The target was a cupin from Pseudomonadota, with this sequence: MKIKKFNDAEQYEAPNHQNCHSVRLAGFEEYGPENFWVGHSQFLPGGGAGPDTSPLEKVYVISRGSLTIRVDGEEKIAHEGDTVFIPGNKEREIRNETNDTVMMLVVMPYPPSSK

The starting design was a 94-residue minibinder: DDDEEDEEEEADIEDAGKGPNGPARKAVARASRRLIRRTKRNAKSMNKAEREEAAEALDALIDRLEDLGANTPGSRKVIRDLQEMVIIVYYSPV

Computed backbone of the complex, before any changes:
Amino acid sequence: MKIKKFNDAEQYEAPNHQNCHSVRLAGFEEYGPENFWVGHSQFLPGGGAGPDTSPLEKVYVISRGSLTIRVDGEEKIAHEGDTVFIPGNKEREIRNETNDTVMMLVVMPYPPSSK
Amino acid sequence: DDDEEDEEEEADIEDAGKGPNGPARKAVARASRRLIRRTKRNAKSMNKAEREEAAEALDALIDRLEDLGANTPGSRKVIRDLQEMVIIVYYSPV
Repeated sequence: MKIKKFNDAEQYEAPNHQNCHSVRLAGFEEYGPENFWVGHSQFLPGGGAGPDTSPLEKVYVISRGSLTIRVDGEEKIAHEGDTVFIPGNKEREIRNETNDTVMMLVVMPYPPSSK
Repeated sequence: DDDEEDEEEEADIEDAGKGPNGPARKAVARASRRLIRRTKRNAKSMNKAEREEAAEALDALIDRLEDLGANTPGSRKVIRDLQEMVIIVYYSPV
């Protein structure tokens, strides 16, 4: 069993993200999950990600606030406690359209092995 | 901060050079750290084509390290860091 302290999590910064602070909570490490990794993102008001498309599916868990999510033109709002499934190969855009910070977890598989 | 990461990176590269295929694996590990560092610097401004090219280059280094044997802790860490960078630039990690 391994407990990682939140403040020991490494920050990452990805393309096409705005007003976003992301850390890797689990994965890409010797003693960690073998089939998926977990990130945590904070979005300031007006912050978000996309539009972008990924071949890998992902799940969001909203831990604070409300996040506007658009997938292939369909828009919905996810609230604290909600889980959001984003299928692979779908264009998605997410945006904090509120005056508070939004916090969420992202769960994704590792990339497939290439050969 | 950067100086401490450089020391850890160098230790991983030295460890990757141990055992059979060591010199070749060490050279690929060093090239991998250079590509990761460059990709981190540029990631925010990359367009889709540049992200795809970066992901392909990162994957090629993963394949090369696996072919040379990822049999030391340092070489396995370099592969994990390459895989994370692929996620960051190509698979939209948020």

The site combined strands of the cupin with the loops around them. The binder's helix 4 lay across target R24, F28 and W37, and its C-terminal loop, Y91 to V94, reached in among target Y12, F43, K58 and Y60. From the binder's helix 3, charged side chains met target D52, S114 and K115. All structures and binding changes described here are computational predictions, not experimental observations. Each design made one edit to the working design, meaning the best one so far.

A43E, in helix 2, was predicted to leave the stability of the complex about the same. Alanine only grazed target P15, and glutamate did no more. Elsewhere, binder S92 gained a hydrogen bond to target R92, while binder R51 lost its salt bridge to target D52. The starting sequence remained the working design.

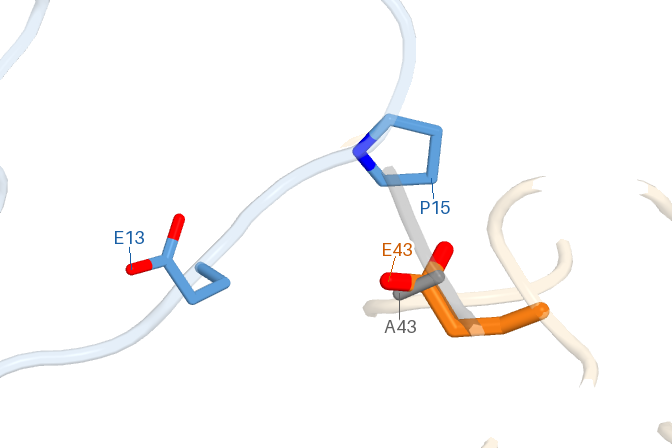
A43E beside target E13 and P15, with the old side chain in gray, the new one in orange and target residues in blue. These views use one predicted model apiece and draw its polar contacts as dashes; the discussion ignores those that don't recur across predictions.

E84D, in helix 4, was predicted to destabilize the complex and was dropped. Glutamate had rested against target R24 and F28 and formed a salt bridge with R24. With aspartate, the binder could not be placed reliably. The charge was unchanged, so the shorter side chain may have been unable to cover that surface.

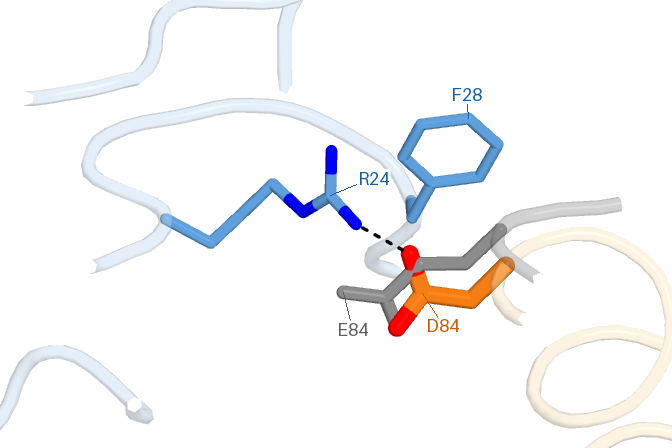
E84D with target R24 and F28.

I87P, a turn further along helix 4, had a destabilizing predicted effect and was set aside. Isoleucine had sat against target F28, W37 and P111, whereas the proline design had no dependable binding geometry. Proline lacks the amide hydrogen that a helix uses for backbone bonding, so it probably distorted this part of the binder.

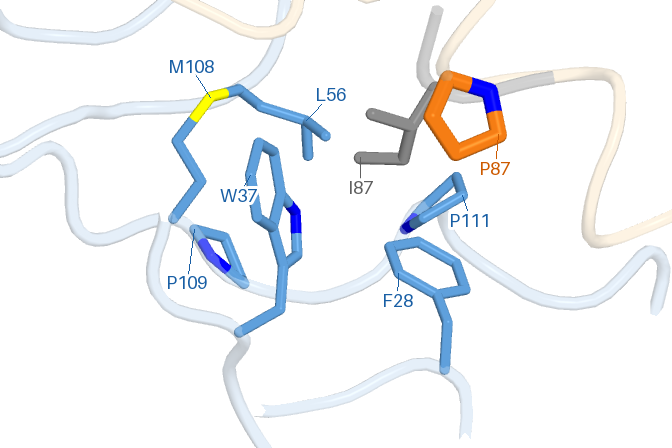
I87P among target F28, W37, L56 and P111.

R51Q, in helix 3, was predicted to stabilize the complex and entered the working design. Arginine had touched target P15 and paired with target D52. Glutamine made no lasting contact, and binder Y90 also lost its contact with target P55. These losses do not explain the gain. However, binder K48 engaged target D52 in the resulting design, so removing a competing positive charge may have helped.

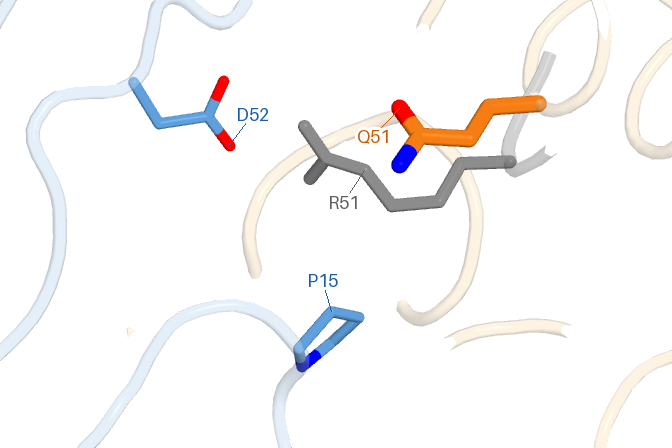
R51Q near target P15 and D52.

With K48N, also in helix 3, the prediction was a destabilized complex, so lysine stayed. It had formed a salt bridge with target D52 and a hydrogen bond to the backbone of target T53, and the shorter, neutral asparagine kept neither. Salt bridges shifted elsewhere too: binder R80 gained one with target E30, and binder D67 lost its own with target K115.

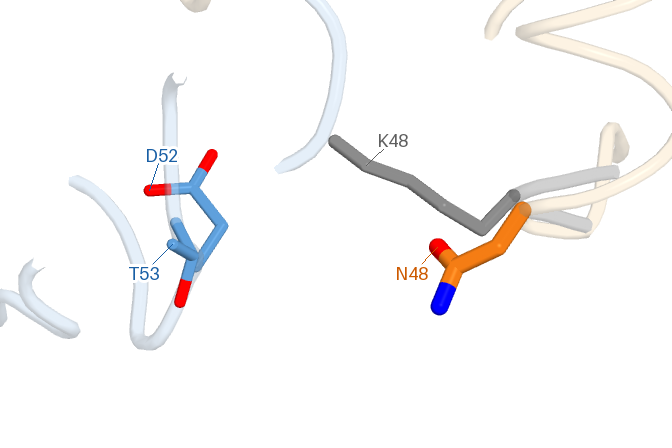
K48N with target D52 and T53.

K48H made little difference to predicted stability and was not adopted. Histidine also gave up the links to target D52 and T53, while binder D59 came to rest against target S114. Losing the lysine's contacts was therefore not always costly, and the differing changes elsewhere may be what separated histidine from asparagine.

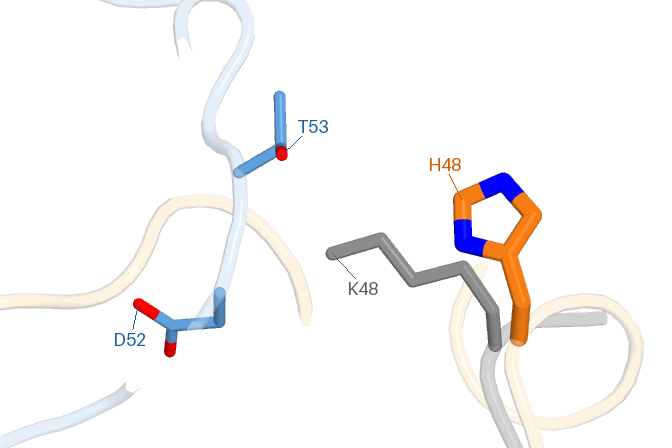
K48H with target D52 and T53.

R76E reversed a charge in helix 4 and left the modelled complex about as stable as before. Arginine's salt bridge to target E30 disappeared, and glutamate found no regular partner. That pairing probably contributed little, as is common where water competes for charged groups. The working design kept arginine.

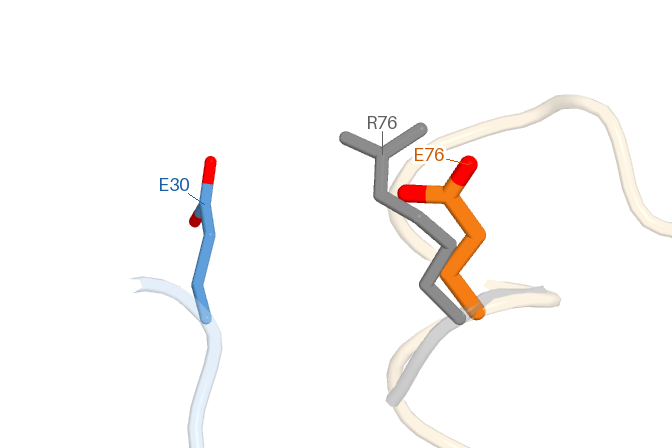
R76E beside target E30.

I88Y, late in helix 4, was predicted to destabilize the complex and was discarded. Isoleucine had leaned on target Y12, and with tyrosine the binder's placement became uncertain. The space beside that target loop may suit a compact aliphatic group better than a long aromatic one.

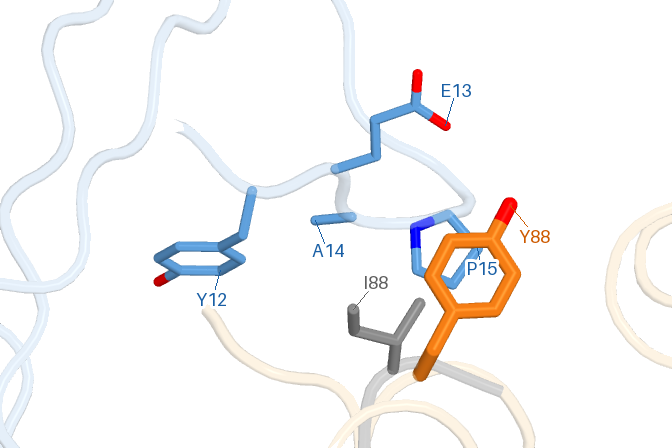
I88Y alongside target Y12, E13, A14 and P15.

S92H, in the C-terminal loop, was predicted to destabilize the complex severely and was not kept. Serine had hydrogen-bonded to target D52 and, through its backbone, to target K58. Histidine yielded no trustworthy arrangement, which suggests that its ring could not fit where the small hydroxyl had.

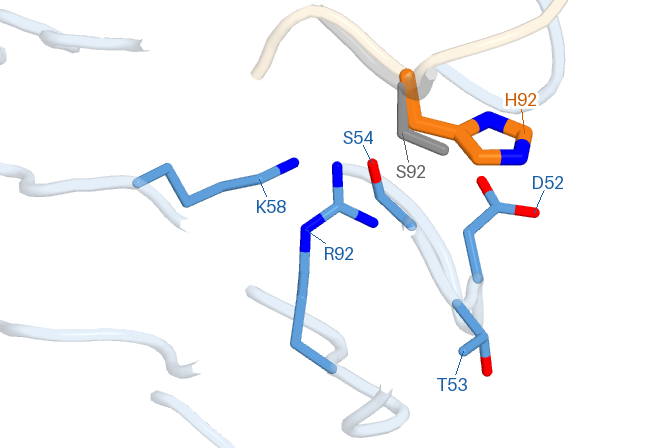
S92H among target D52, S54, K58 and R92.

For E52K, in the binder's helix 3, the predicted effect was stabilizing, and the edit joined R51Q in the working design. Neither glutamate nor lysine contacted the target consistently, though binder Y90 regained its contact with target P55. The charge reversal may have acted through longer-range electrostatics or the binder's own conformation, but the contacts do not settle this.

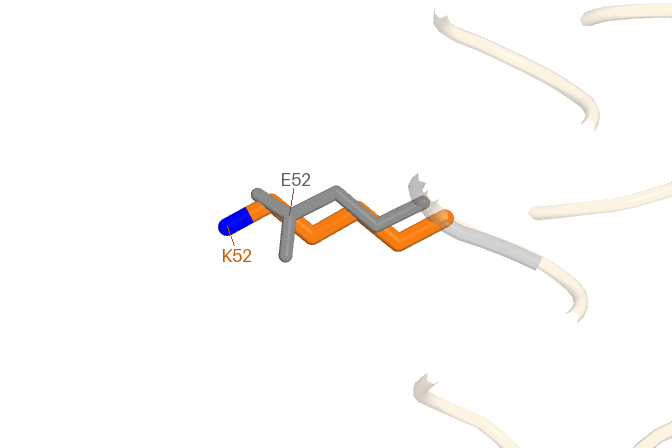
E52K on the binder, with no target residue near enough to be drawn.

D2E, in the N-terminal loop, was essentially neutral for predicted stability and was left behind. Neither side chain engaged the target, and lengthening an acid there presumably changed little that mattered to the interface.

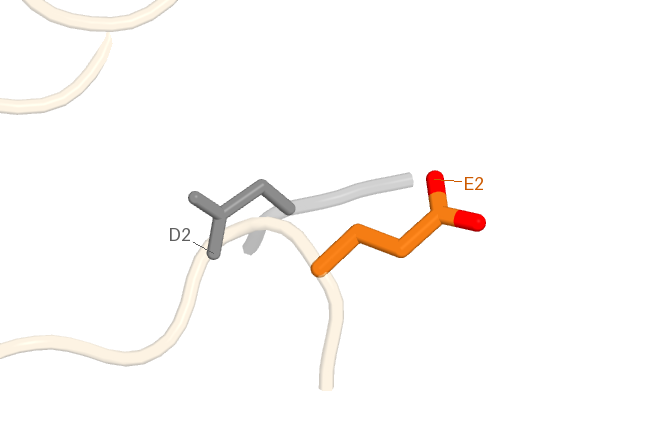
D2E on the binder, with no target residue near enough to be drawn.

P93H, in the C-terminal loop, brought a large predicted destabilization, and proline was retained. Its ring had nestled against target Y12, A14 and W37, with a backbone hydrogen bond to Y12. The histidine design could not be positioned with any certainty. A larger, more polar ring probably spoiled the fit while also freeing a backbone that proline had restrained.

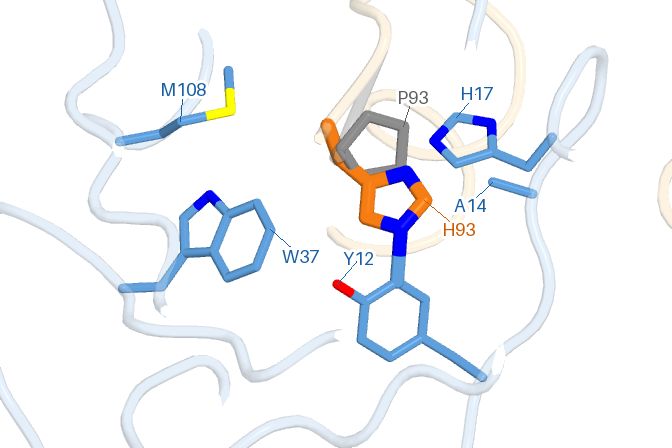
P93H among target Y12, A14, H17 and W37.

S92H, tried again with E52K now present, was once more predicted to destabilize the complex greatly and was dropped. Serine's hydrogen bonds to target D52 and K58 gave way to an unresolved binding mode. The repeat suggests a local problem that the charge change in helix 3 could not relieve.

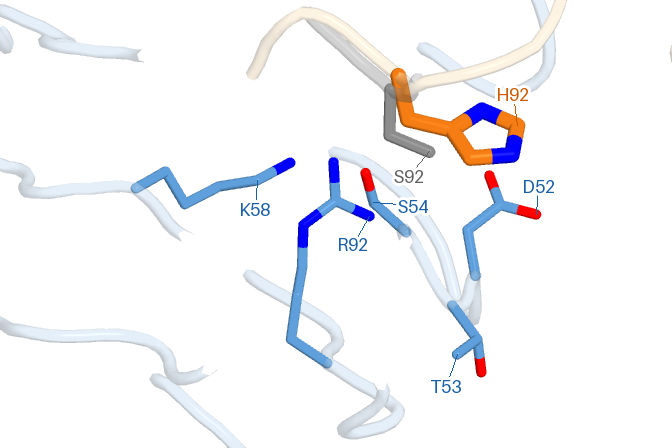
S92H with target D52, T53, S54, K58 and R92.

P93I was predicted to destabilize the complex sharply, leaving the working design as it was. In place of proline's fit against target Y12, A14 and W37, no convincing bound structure emerged. Since a hydrophobic replacement fared as poorly as histidine, proline's shape and backbone restraint seem to have mattered more than nonpolar character alone.

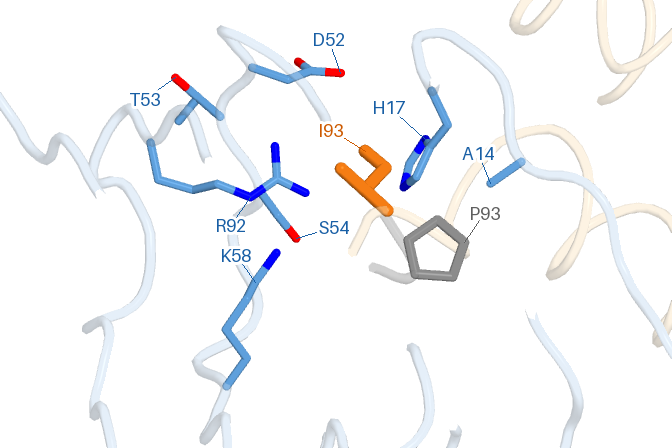
P93I near target A14, H17, D52 and K58.

E84I, in helix 4, was predicted to stabilize the complex and was carried forward. Isoleucine lay against target R24 and F28 as glutamate had, but without the salt bridge to R24. Taken with E84D, this suggests that covering the phenyl ring and the arginine's aliphatic stem was worth more here than supplying a negative charge.

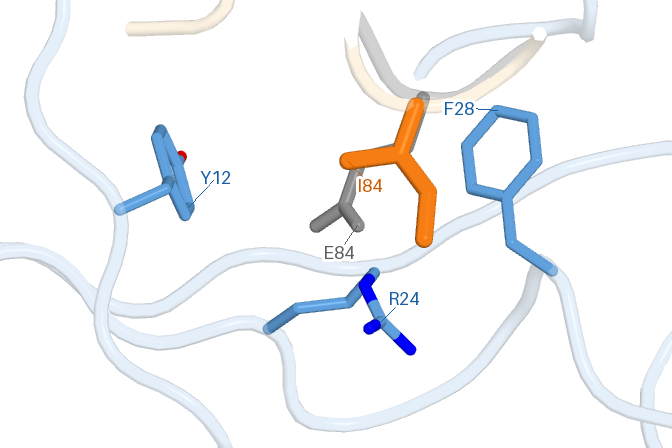
E84I with target Y12, R24 and F28.

I87A, in the same helix, gave a predicted stabilization and became part of the working design. Alanine preserved isoleucine's contacts with target F28, W37 and P111, and binder Y91 now also reached target P112. A small side chain that favors helices may have let the binder settle more comfortably. That reading also fits the loss with proline, which is compact but disrupts helices.

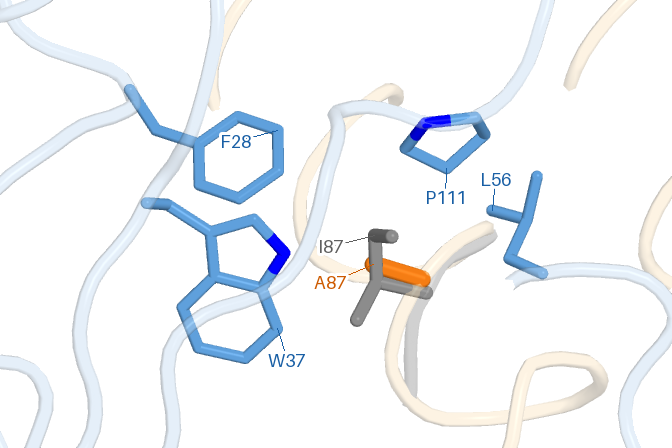
I87A among target F28, W37, L56 and P111.

The best design overall combined R51Q, E52K, E84I and I87A. It was predicted to form a far more stable complex than the start, with a confidently modelled interface. Its sequence was: DDDEEDEEEEADIEDAGKGPNGPARKAVARASRRLIRRTKRNAKSMNKAEQKEAAEALDALIDRLEDLGANTPGSRKVIRDLQIMVAIVYYSPV

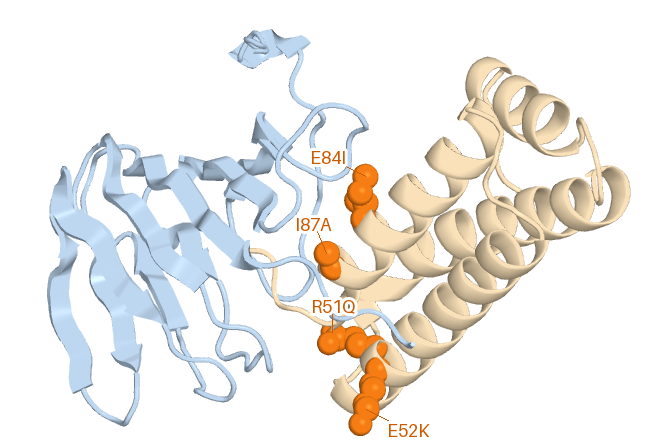
The whole final complex, with the target in pale blue, the binder in pale orange and side chains that differ from the start as orange spheres.

Against this cupin, the predictions favored an interface carried by the binder's helix 4 and C-terminal loop. On the helix, they preferred a branched hydrophobic side chain at 84 against target R24 and F28, a small helix-forming one at 87 against target F28, W37 and P111, and isoleucine over tyrosine at 88 beside target Y12. In the loop, they favored a small hydrogen-bonding serine at 92 and proline at 93. Binder Y91 and V94 added packing and backbone hydrogen bonds, although no alternatives were tested there.

Salt bridges were a less reliable guide. On the binder, the predictions favored glutamine over arginine at 51 and lysine over glutamate at 52, accepted lysine or histidine at 48, and tolerated either charge at 76. They argued against asparagine at 48, aspartate at 84, proline at 87 and a large aromatic at 88, and most strongly against putting a bulky ring at 92 or replacing the proline at 93.